# Side-chain replacements in a minibinder against segregation and condensation protein B

The surface that the binder covered on bacterial segregation and condensation protein B was built mostly from helices and their connecting loops. It combined nonpolar side chains with acidic and basic ones, and exposed stretches of backbone for hydrogen bonding. The binder was a helical protein of 67 residues.

Target sequence: MSASQHSLKSILEAMLLVADSPIGLKKFTQLLPEYDRSAIITTLKILQREYNDGKRGFELKEVAGGFRLQSRRDLRTWLLRLKRSSPARLSRAALETLAVVAYRQPATRADIETIRGVDASGTLNFLLNRKIIRIVGRKAVPGRPLLYGTTRQFLEIFELKDLSDLPSLAEMSELEHQTNGLPQIPLFR

Starting binder sequence: QGPNSPEAVAARVFIKFASSPENIRKLPARLQKFLYRARLALPGGSEEEDEEIEEEEEELEEEEAAQ

Here is the predicted structure of the unmutated complex.
């Protein structure tokens, strides 16, 4: 039995409080080698259950492959009174570019511009600066253009566990077919 | 590829539905959650609209948990 004056529960709470992004279980086990993986999991579940009691102003959520403290959604009215800097809102053009990257990644600027039909340099730079997309490599063709892909912050913004939570291209194509009322040839990949 | 590629279609549908909350509620629950997040990312949202979107998202989560 350890003679530690600090409990695992308190250590995990402190790490979650100061973290800038969700912390995965693998990261917790790397940071806390003196604790069993099962002990970390059990303690996180205890914390999550305690916050789910509705007695605190925050909850523990699993996002982007990790765990994050966040304010309870039902308290939003009072939080908006603080007039805090809200999470950055994406322009319609930036959001459209982001959707293309999310579904076509890894994609070059030329790929994105072909799909969108307009210059994408401004929206790509905006998304890069906000770390919503990243450079994932270079395409093996003449010119070796940059390849873009989404980041972990993209998953956080859309509260996705991973990219598999994105609606499929087939689902999106079916929605267009339904709303247009016209027969449509299925899209292929 | 161009404007009729699967990715272009997906982008247009994403923006179309994220811009129209009335149509979102007609979709399967998984797509509703995704599109509600997209609406919060779009410019021009109001405090009342954001609250409404989050309340609708909470209702969906409660319905899924009940199933």
């Amino acid at each position: 039995m350890s003679a530690s004056q600090h409990s695992l529960k308190s250590i995990l709470e402190a790490m979650l409080l100061v973290a800038d992004s969700p912390i995965g279980l693998k990261k917790f086990t790397q940071l806390l080698p003196e604790y069993d993986r099962s002990a970390i999991i059990t303690t996180l579940k205890i914390l999550q259950r305690e916050y789910n009691d509705g007695k605190r102003g925050f909850e523990l959520k699993e996002v982007a492959g990790g765990f994050r403290l966040q304010s309870r959604r039902d308290l939003r009215t009072w939080l908006l009174r603080l007039k805090r800097s809200s999470p950055a809102r994406l322009s319609r053009a930036a959001l459209e570019t982001l959707a293309v990257v999310a579904y076509r990644q890894p994609a070059t600027r030329a790929d994105i511009e072909t799909i969108r039909g307009v210059d994408a340099s401004g929206t790509l730079n905006f998304l890069l600066n906000r770390k919503i997309i990243r450079i994932v490599g270079r395409k093996a063709v003449p010119g070796r253009p940059l390849l873009y892909g989404t980041t972990r912050q993209f998953l956080e913004i859309f509260e996705l566990k991973d990219l598999s939570d994105l609606p499929s291209l087939a689902e999106m194509s079916e929605l267009e077919h339904q709303t247009n009322g016209l027969p449509q040839i299925p899209l292929f990949r | 590829q161009g404007p009729n590629s699967p990715e272009a279609v997906a982008a247009r549908v994403f923006i179309k539905f994220a811009s129209s909350p009335e149509n979102i509620r007609k979709l399967p629950a998984r797509l509703q959650k995704f599109l509600y997040r997209a609406r919060l990312a779009l410019p021009g949202g109001s405090e009342e609209e954001d609250e409404e979107i989050e309340e609708e998202e909470e209702e969906l989560e409660e319905e899924e948990a009940a199933q």

All structures and binding changes described here were predicted by computation, not observed in experiments. Each design was made from, and compared with, the best sequence so far, called the current lead. The starting binder was the first lead.

## A41L/D50V

Binder A41, in helix 3, formed a backbone-to-backbone hydrogen bond with target L90, while D50, in helix 4, made salt bridges with target R76 and R89. Predicted binding after A41L/D50V was much stronger, and this design became the current lead.

L41 kept the hydrogen bond and packed against target L90, I157 and F158, and binder A38 also gained contact with F158. V50 had no stable partner. Filling a nonpolar recess with leucine was a plausible explanation, but neither replacement was tested alone, so the credit could not be assigned.

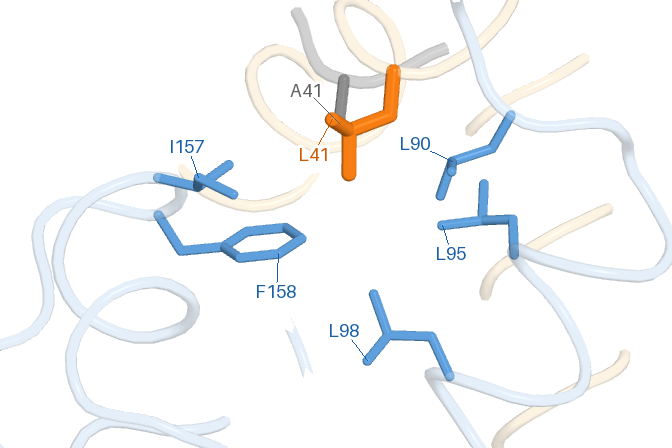
A41L, with the old side chain in gray, the new one in orange, and target L90, L95, L98, I157 and F158 in blue. Dashes in these pictures mark polar contacts in a single prediction; only those that persist from model to model count as bonds in the text.

## E58V

In helix 4, binder E58 lay against target R73 and formed a salt bridge with it. Relative to the current lead, E58V lowered the predicted affinity, and it was set aside. Valine made no lasting contact with the target, and binder R37 now sat close to R73. Removing a negative charge near these arginines probably left their repulsion less well offset.

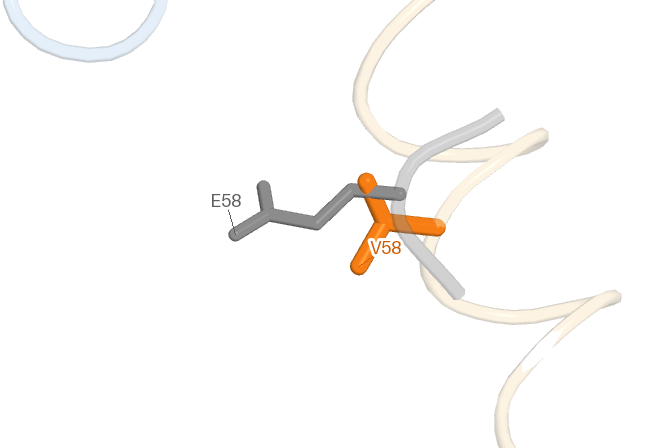
E58V, with the old binder superimposed on the new pose and no target residue near enough to be drawn.

## A10L

Binder A10, in helix 1, rested against target Y103 and M172. The A10L variant was predicted to bind more weakly than the current lead and was not kept. Leucine retained both partners and reached target L169, but binder E58 lost its packing and salt bridge with target R73. The larger side chain may have shifted the binder, gaining a local contact at a cost elsewhere.

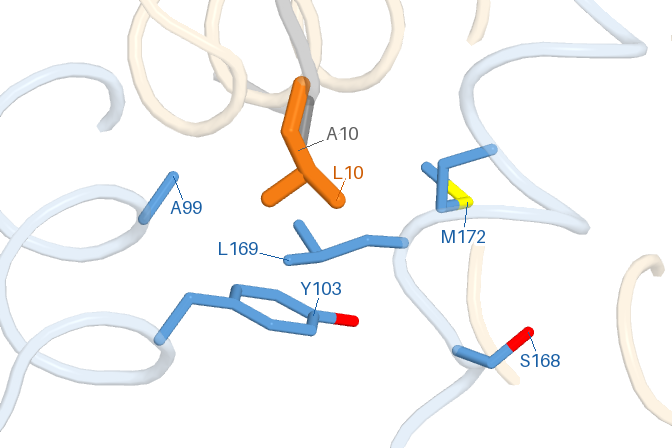
A10L among target A99, Y103, S168, L169 and M172.

## I15R/L42E

Binder I15, in helix 1, packed against target L95 and E96. Binder L42, in a loop, contacted target R92 and L95 and made a backbone hydrogen bond to R89. Modelled binding after I15R/L42E deteriorated sharply, and the lead stood.

The variant could not be placed reliably on the target, so its contacts were unknown. Both replacements put a charge where a nonpolar side chain had covered target L95, which was probably unfavorable, although either might have caused most of the loss.

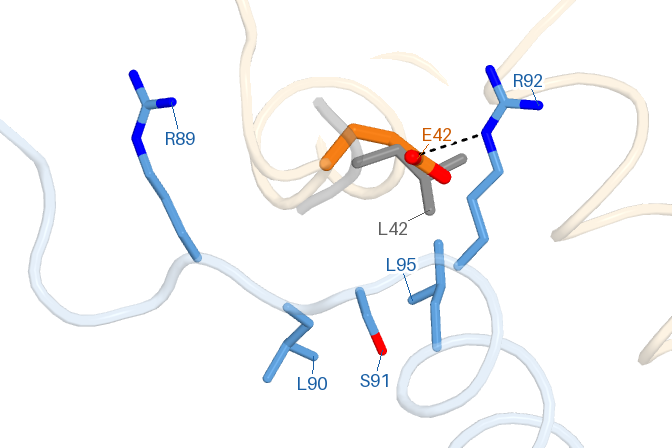
L42E, shown with target R89, L90, S91, R92 and L95.

## L40R

Binder L40, in helix 3, only grazed target R89. When the binder was modified through L40R, its predicted affinity fell, and the replacement was dropped. R40 made a backbone hydrogen bond to R89 but came close to target R73, and hydrogen bonds from binder R37 and G45 were lost. Repulsion from this arginine-rich part of the target was a likely cause.

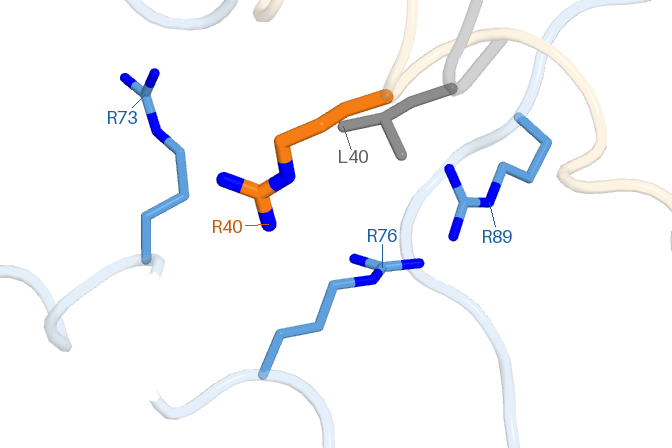
L40R beside target R73, R76 and R89.

## E22D

Binder E22, in helix 2, had no persistent contact with the target. The E22D variant was essentially no different from the current lead in predicted binding and was not adopted. Aspartate also found no partner. A few helix 4 contacts shifted, but shortening an unengaged side chain while keeping its charge presumably mattered little.

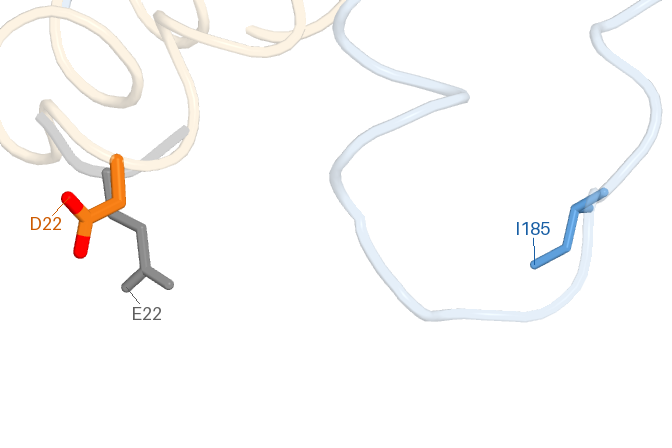
E22D, shown with target I185.

## F14I

The ring of binder F14, in helix 1, packed against target L95, A99 and F158. Computed binding after F14I was stronger, and the replacement joined A41L/D50V in the current lead.

Isoleucine contacted target M172, as binder F34 now did too. A smaller, branched side chain that was still nonpolar may have let the surfaces settle together more comfortably. Fit appeared to matter more than bulk here.

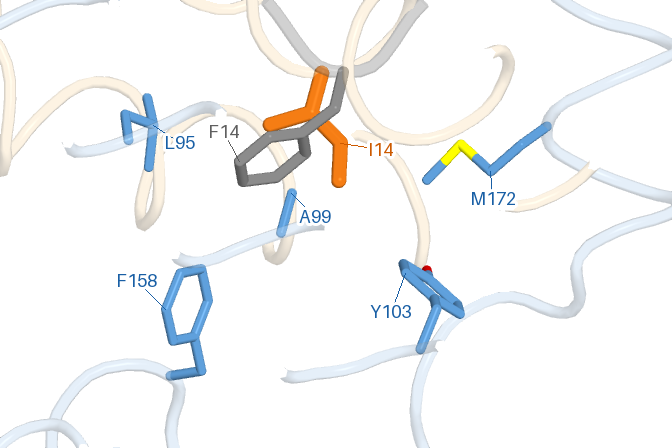
F14I among target L95, A99, Y103, F158 and M172.

## A8L

Binder A8, in helix 1, made only glancing contact with target I115. Relative to the current lead, A8L neither raised nor lowered the expected affinity appreciably, so alanine stayed. Leucine packed against target E96 and I115, while binder E7 lost contact with I115 and binder R12 switched its salt bridge from target E176 to E96. The gains and losses may have cancelled.

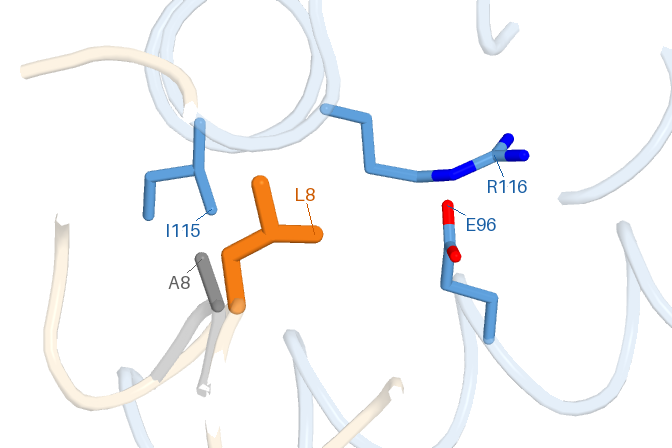
A8L beside target E96, I115 and R116.

## S19Y

Binder S19, in helix 1, formed a hydrogen bond with target R92. The S19Y variant and the current lead were predicted to bind about equally, and the lead was retained. Tyrosine lay against R92, which lost its contact with binder L42. One way of engaging the arginine had apparently been traded for another of similar value.

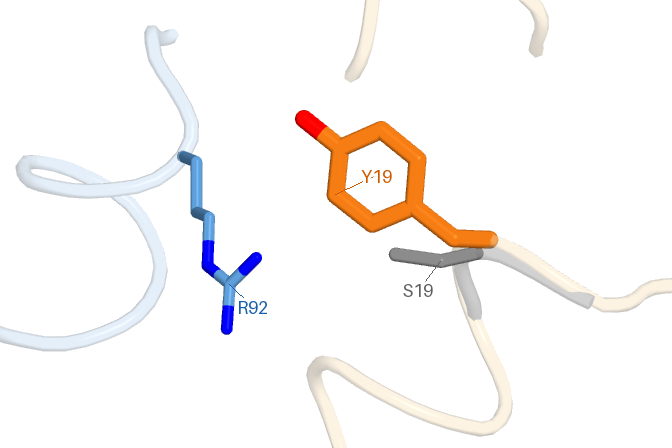
S19Y next to target R92.

## E48W

Binder E48, in helix 4, just brushed target L80. Predicted binding after E48W remained comparable, and the replacement was not carried forward. Tryptophan only skimmed target T77. A large ring usually helps by burying surface, and this position seemed to offer little to bury it against.

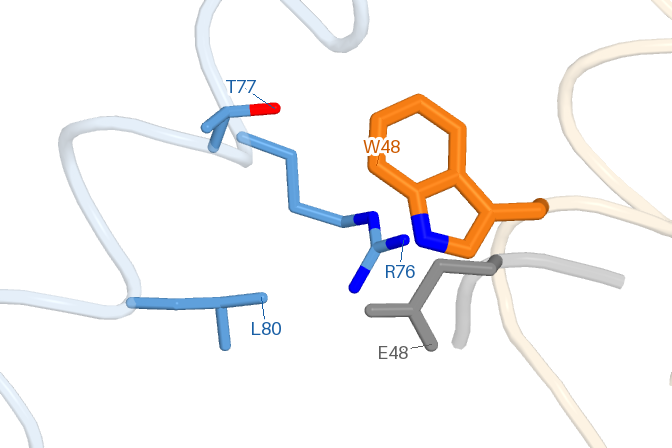
E48W near target R76, T77 and L80.

## G2T

Binder G2, in the N-terminal loop, lightly touched target T114 and I115. With the binder modified through G2T, its computed affinity held steady, and the lead was unchanged. Threonine touched the same residues just as lightly, suggesting that this position contributed little.

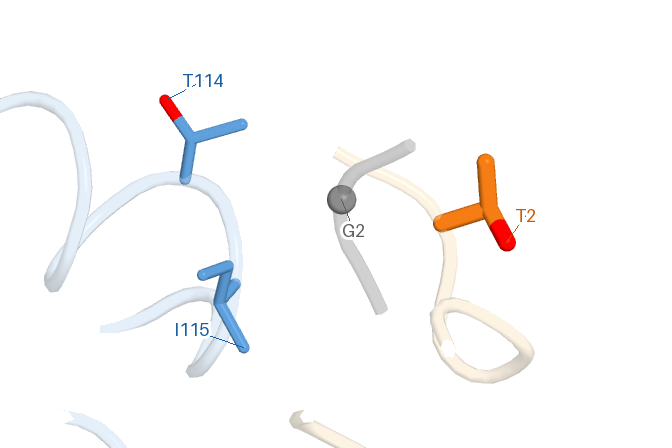
G2T beside target T114 and I115.

## E7W

In helix 1, binder E7 packed against target Y103, R104 and I115 and made a salt bridge with R104. The E7W variant was predicted to be about as strong a binder as the current lead, which stayed in place. Tryptophan kept the packing and extended it to target L169. The added nonpolar contact may have roughly repaid the lost salt bridge.

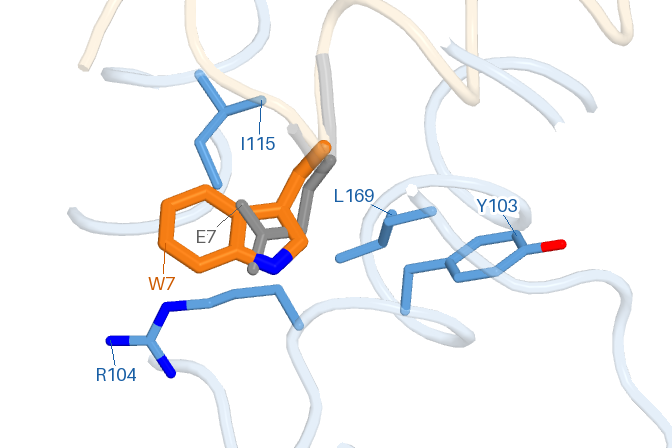
E7W among target Y103, R104, I115 and L169.

## K16T

Binder K16, in helix 1, was hydrogen-bonded to target T179. Modelled binding after K16T was about the same, and lysine was retained. Threonine gave up the bond and rested against target L182. Because water competes for surface hydrogen bonds, this one may have been worth no more than a modest packing contact.

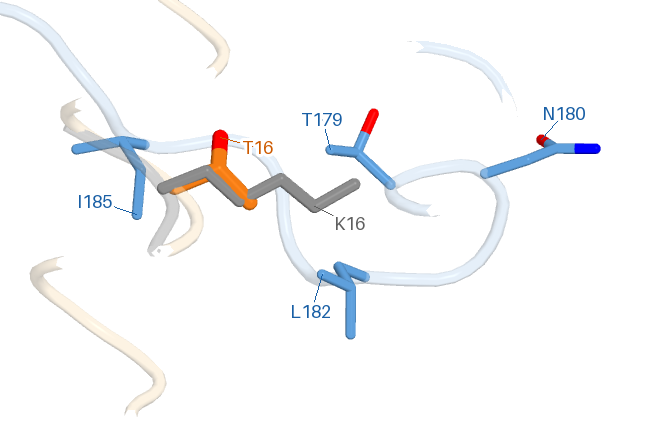
K16T near target T179, N180, L182 and I185.

## R12M

Binder R12, in helix 1, formed a salt bridge with target E176. Relative to the current lead, R12M left the predicted affinity about level, and it was not adopted. Methionine lay along E176, and binder K16 lost its hydrogen bond to target T179. These polar links again appeared replaceable.

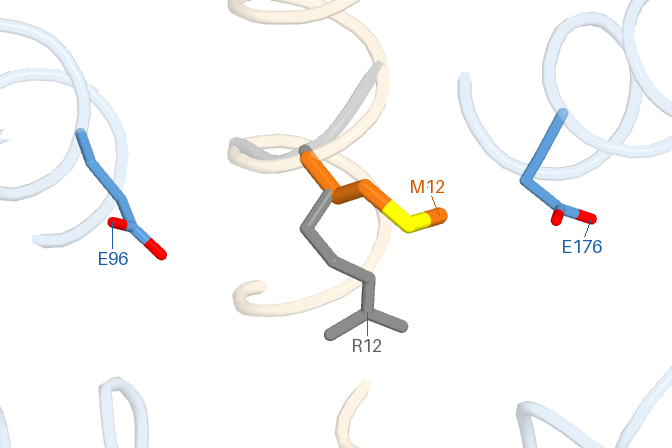
R12M with target E96 and E176.

## G45V

Binder G45, in the loop before helix 4, made a backbone hydrogen bond to target R89. The G45V variant was predicted to bind more tightly than the current lead and took its place.

Valine lost that bond and scarcely reached R89, so the local contacts did not explain the gain. In helix 4, however, binder V50 and E54 now packed against target R76, and binder E57 against target R73. E54 was also no longer near the like charge of target E159. Valine allows fewer backbone conformations than glycine and may have held the loop in a shape that seated the helix better.

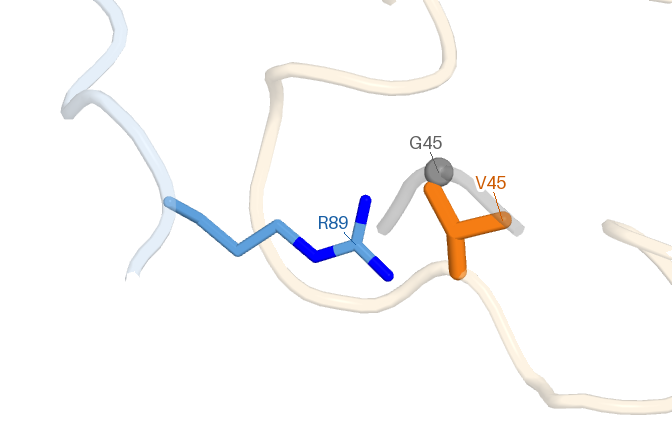
G45V next to target R89.

## L41M

Binder L41 packed against target L90, I157 and F158 and shared a backbone hydrogen bond with L90. Expected binding after L41M remained comparable, and leucine was kept. Methionine preserved the bond and the contacts with L90 and I157, although neither it nor binder A38 packed against F158. The recess seemed to accept either nonpolar side chain.

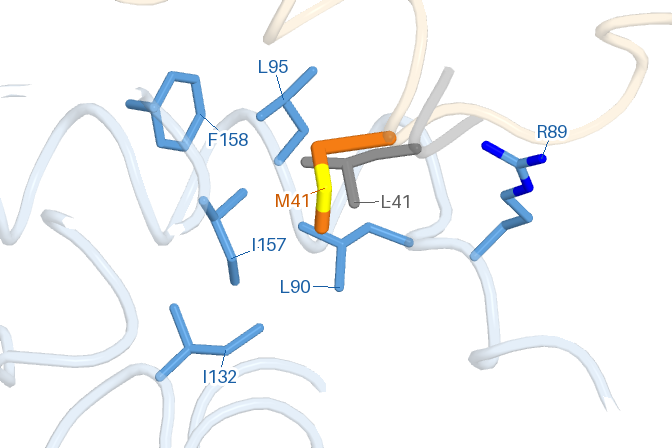
L41M among target R89, L90, L95, I132, I157 and F158.

## A8G

Binder A8 still sat at the fringe of target I115. When the binder was modified through A8G, its predicted affinity held steady, and the lead stood. Glycine remained in marginal contact with I115. Binder R12 lost its salt bridge, and binder I14 and A38 lost packing against target L95 and F158, respectively, apparently at little cost. The alanine methyl group thus seemed dispensable.

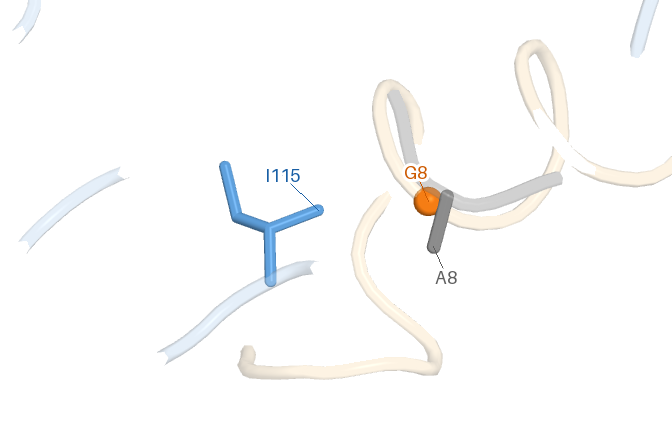
A8G beside target I115.

## A8W

The same binder alanine, with its slight contact to target I115, was replaced by tryptophan. The A8W variant was much like the current lead in computed binding and was not carried forward. The ring packed against target E96 and R116. Since glycine, alanine, leucine and tryptophan all fared alike, position 8 probably lay on a rim with room for bulk but little reward for it.

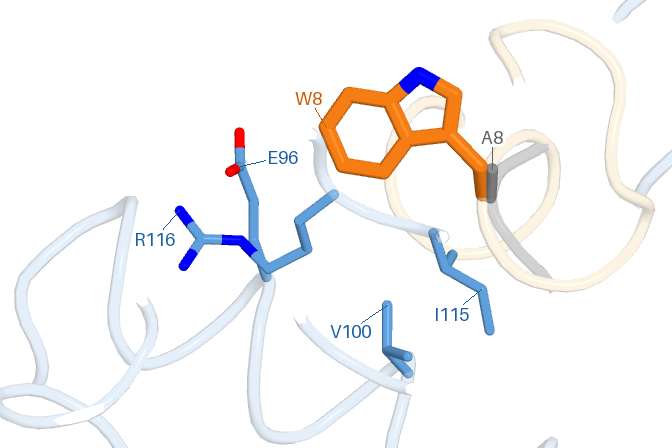
A8W near target E96, V100, I115 and R116.

## F14I/A41L/G45V/D50V and what the target wanted

The best design overall carried F14I/A41L/G45V/D50V. It was predicted to bind far better than the starting binder, and its interface was modelled with confidence.

Final binder sequence: QGPNSPEAVAARVIIKFASSPENIRKLPARLQKFLYRARLLLPGVSEEEVEEIEEEEEELEEEEAAQ

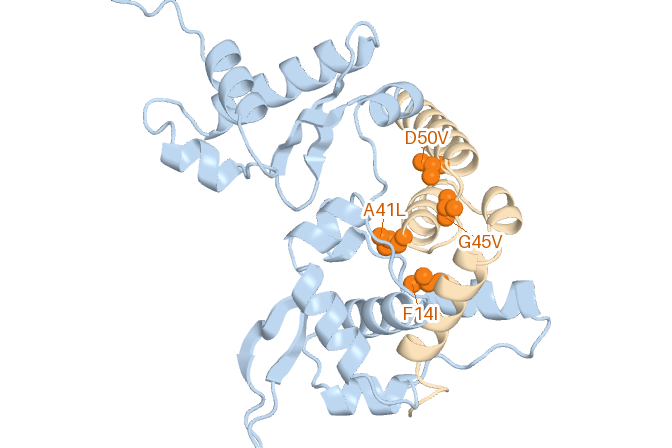
The whole final complex, with the target in pale blue, the binder in pale orange and the side chains that differ from the start as orange spheres.

The predictions favored a well-fitted nonpolar core. Binder A10, V13, I14, I15 and F17 covered a surface that included target L95, Y103, M172 and L175. Binder L31, F34, A38, L41 and L42 extended the cover over target L90, I157, F158 and P167. Among the replacements tried, position 10 preferred alanine to leucine, position 14 preferred isoleucine to phenylalanine, and position 41 accepted leucine or methionine. Valine was favored over glycine at loop position 45, whereas the value of V50 was never isolated.

Around this core, the favored design used binder R30 and R37 to hydrogen-bond to the target backbone and to pair with target E171 and E159, although neither position was varied. Acidic side chains in helix 4 faced target R73 and K61. Glutamate was also preferred to valine at binder position 58, even though its salt bridge did not appear in the final model.

The predictions argued against charging binder positions 15 and 42 together, placing a positive charge at position 40 near target R73, or enlarging position 10. Replacements at binder positions 2, 7, 8, 12, 16, 19, 22 and 48 made little difference. Overall, they favored nonpolar side chains of suitable size in the core and complementary charges beside it over extra bulk at the edges.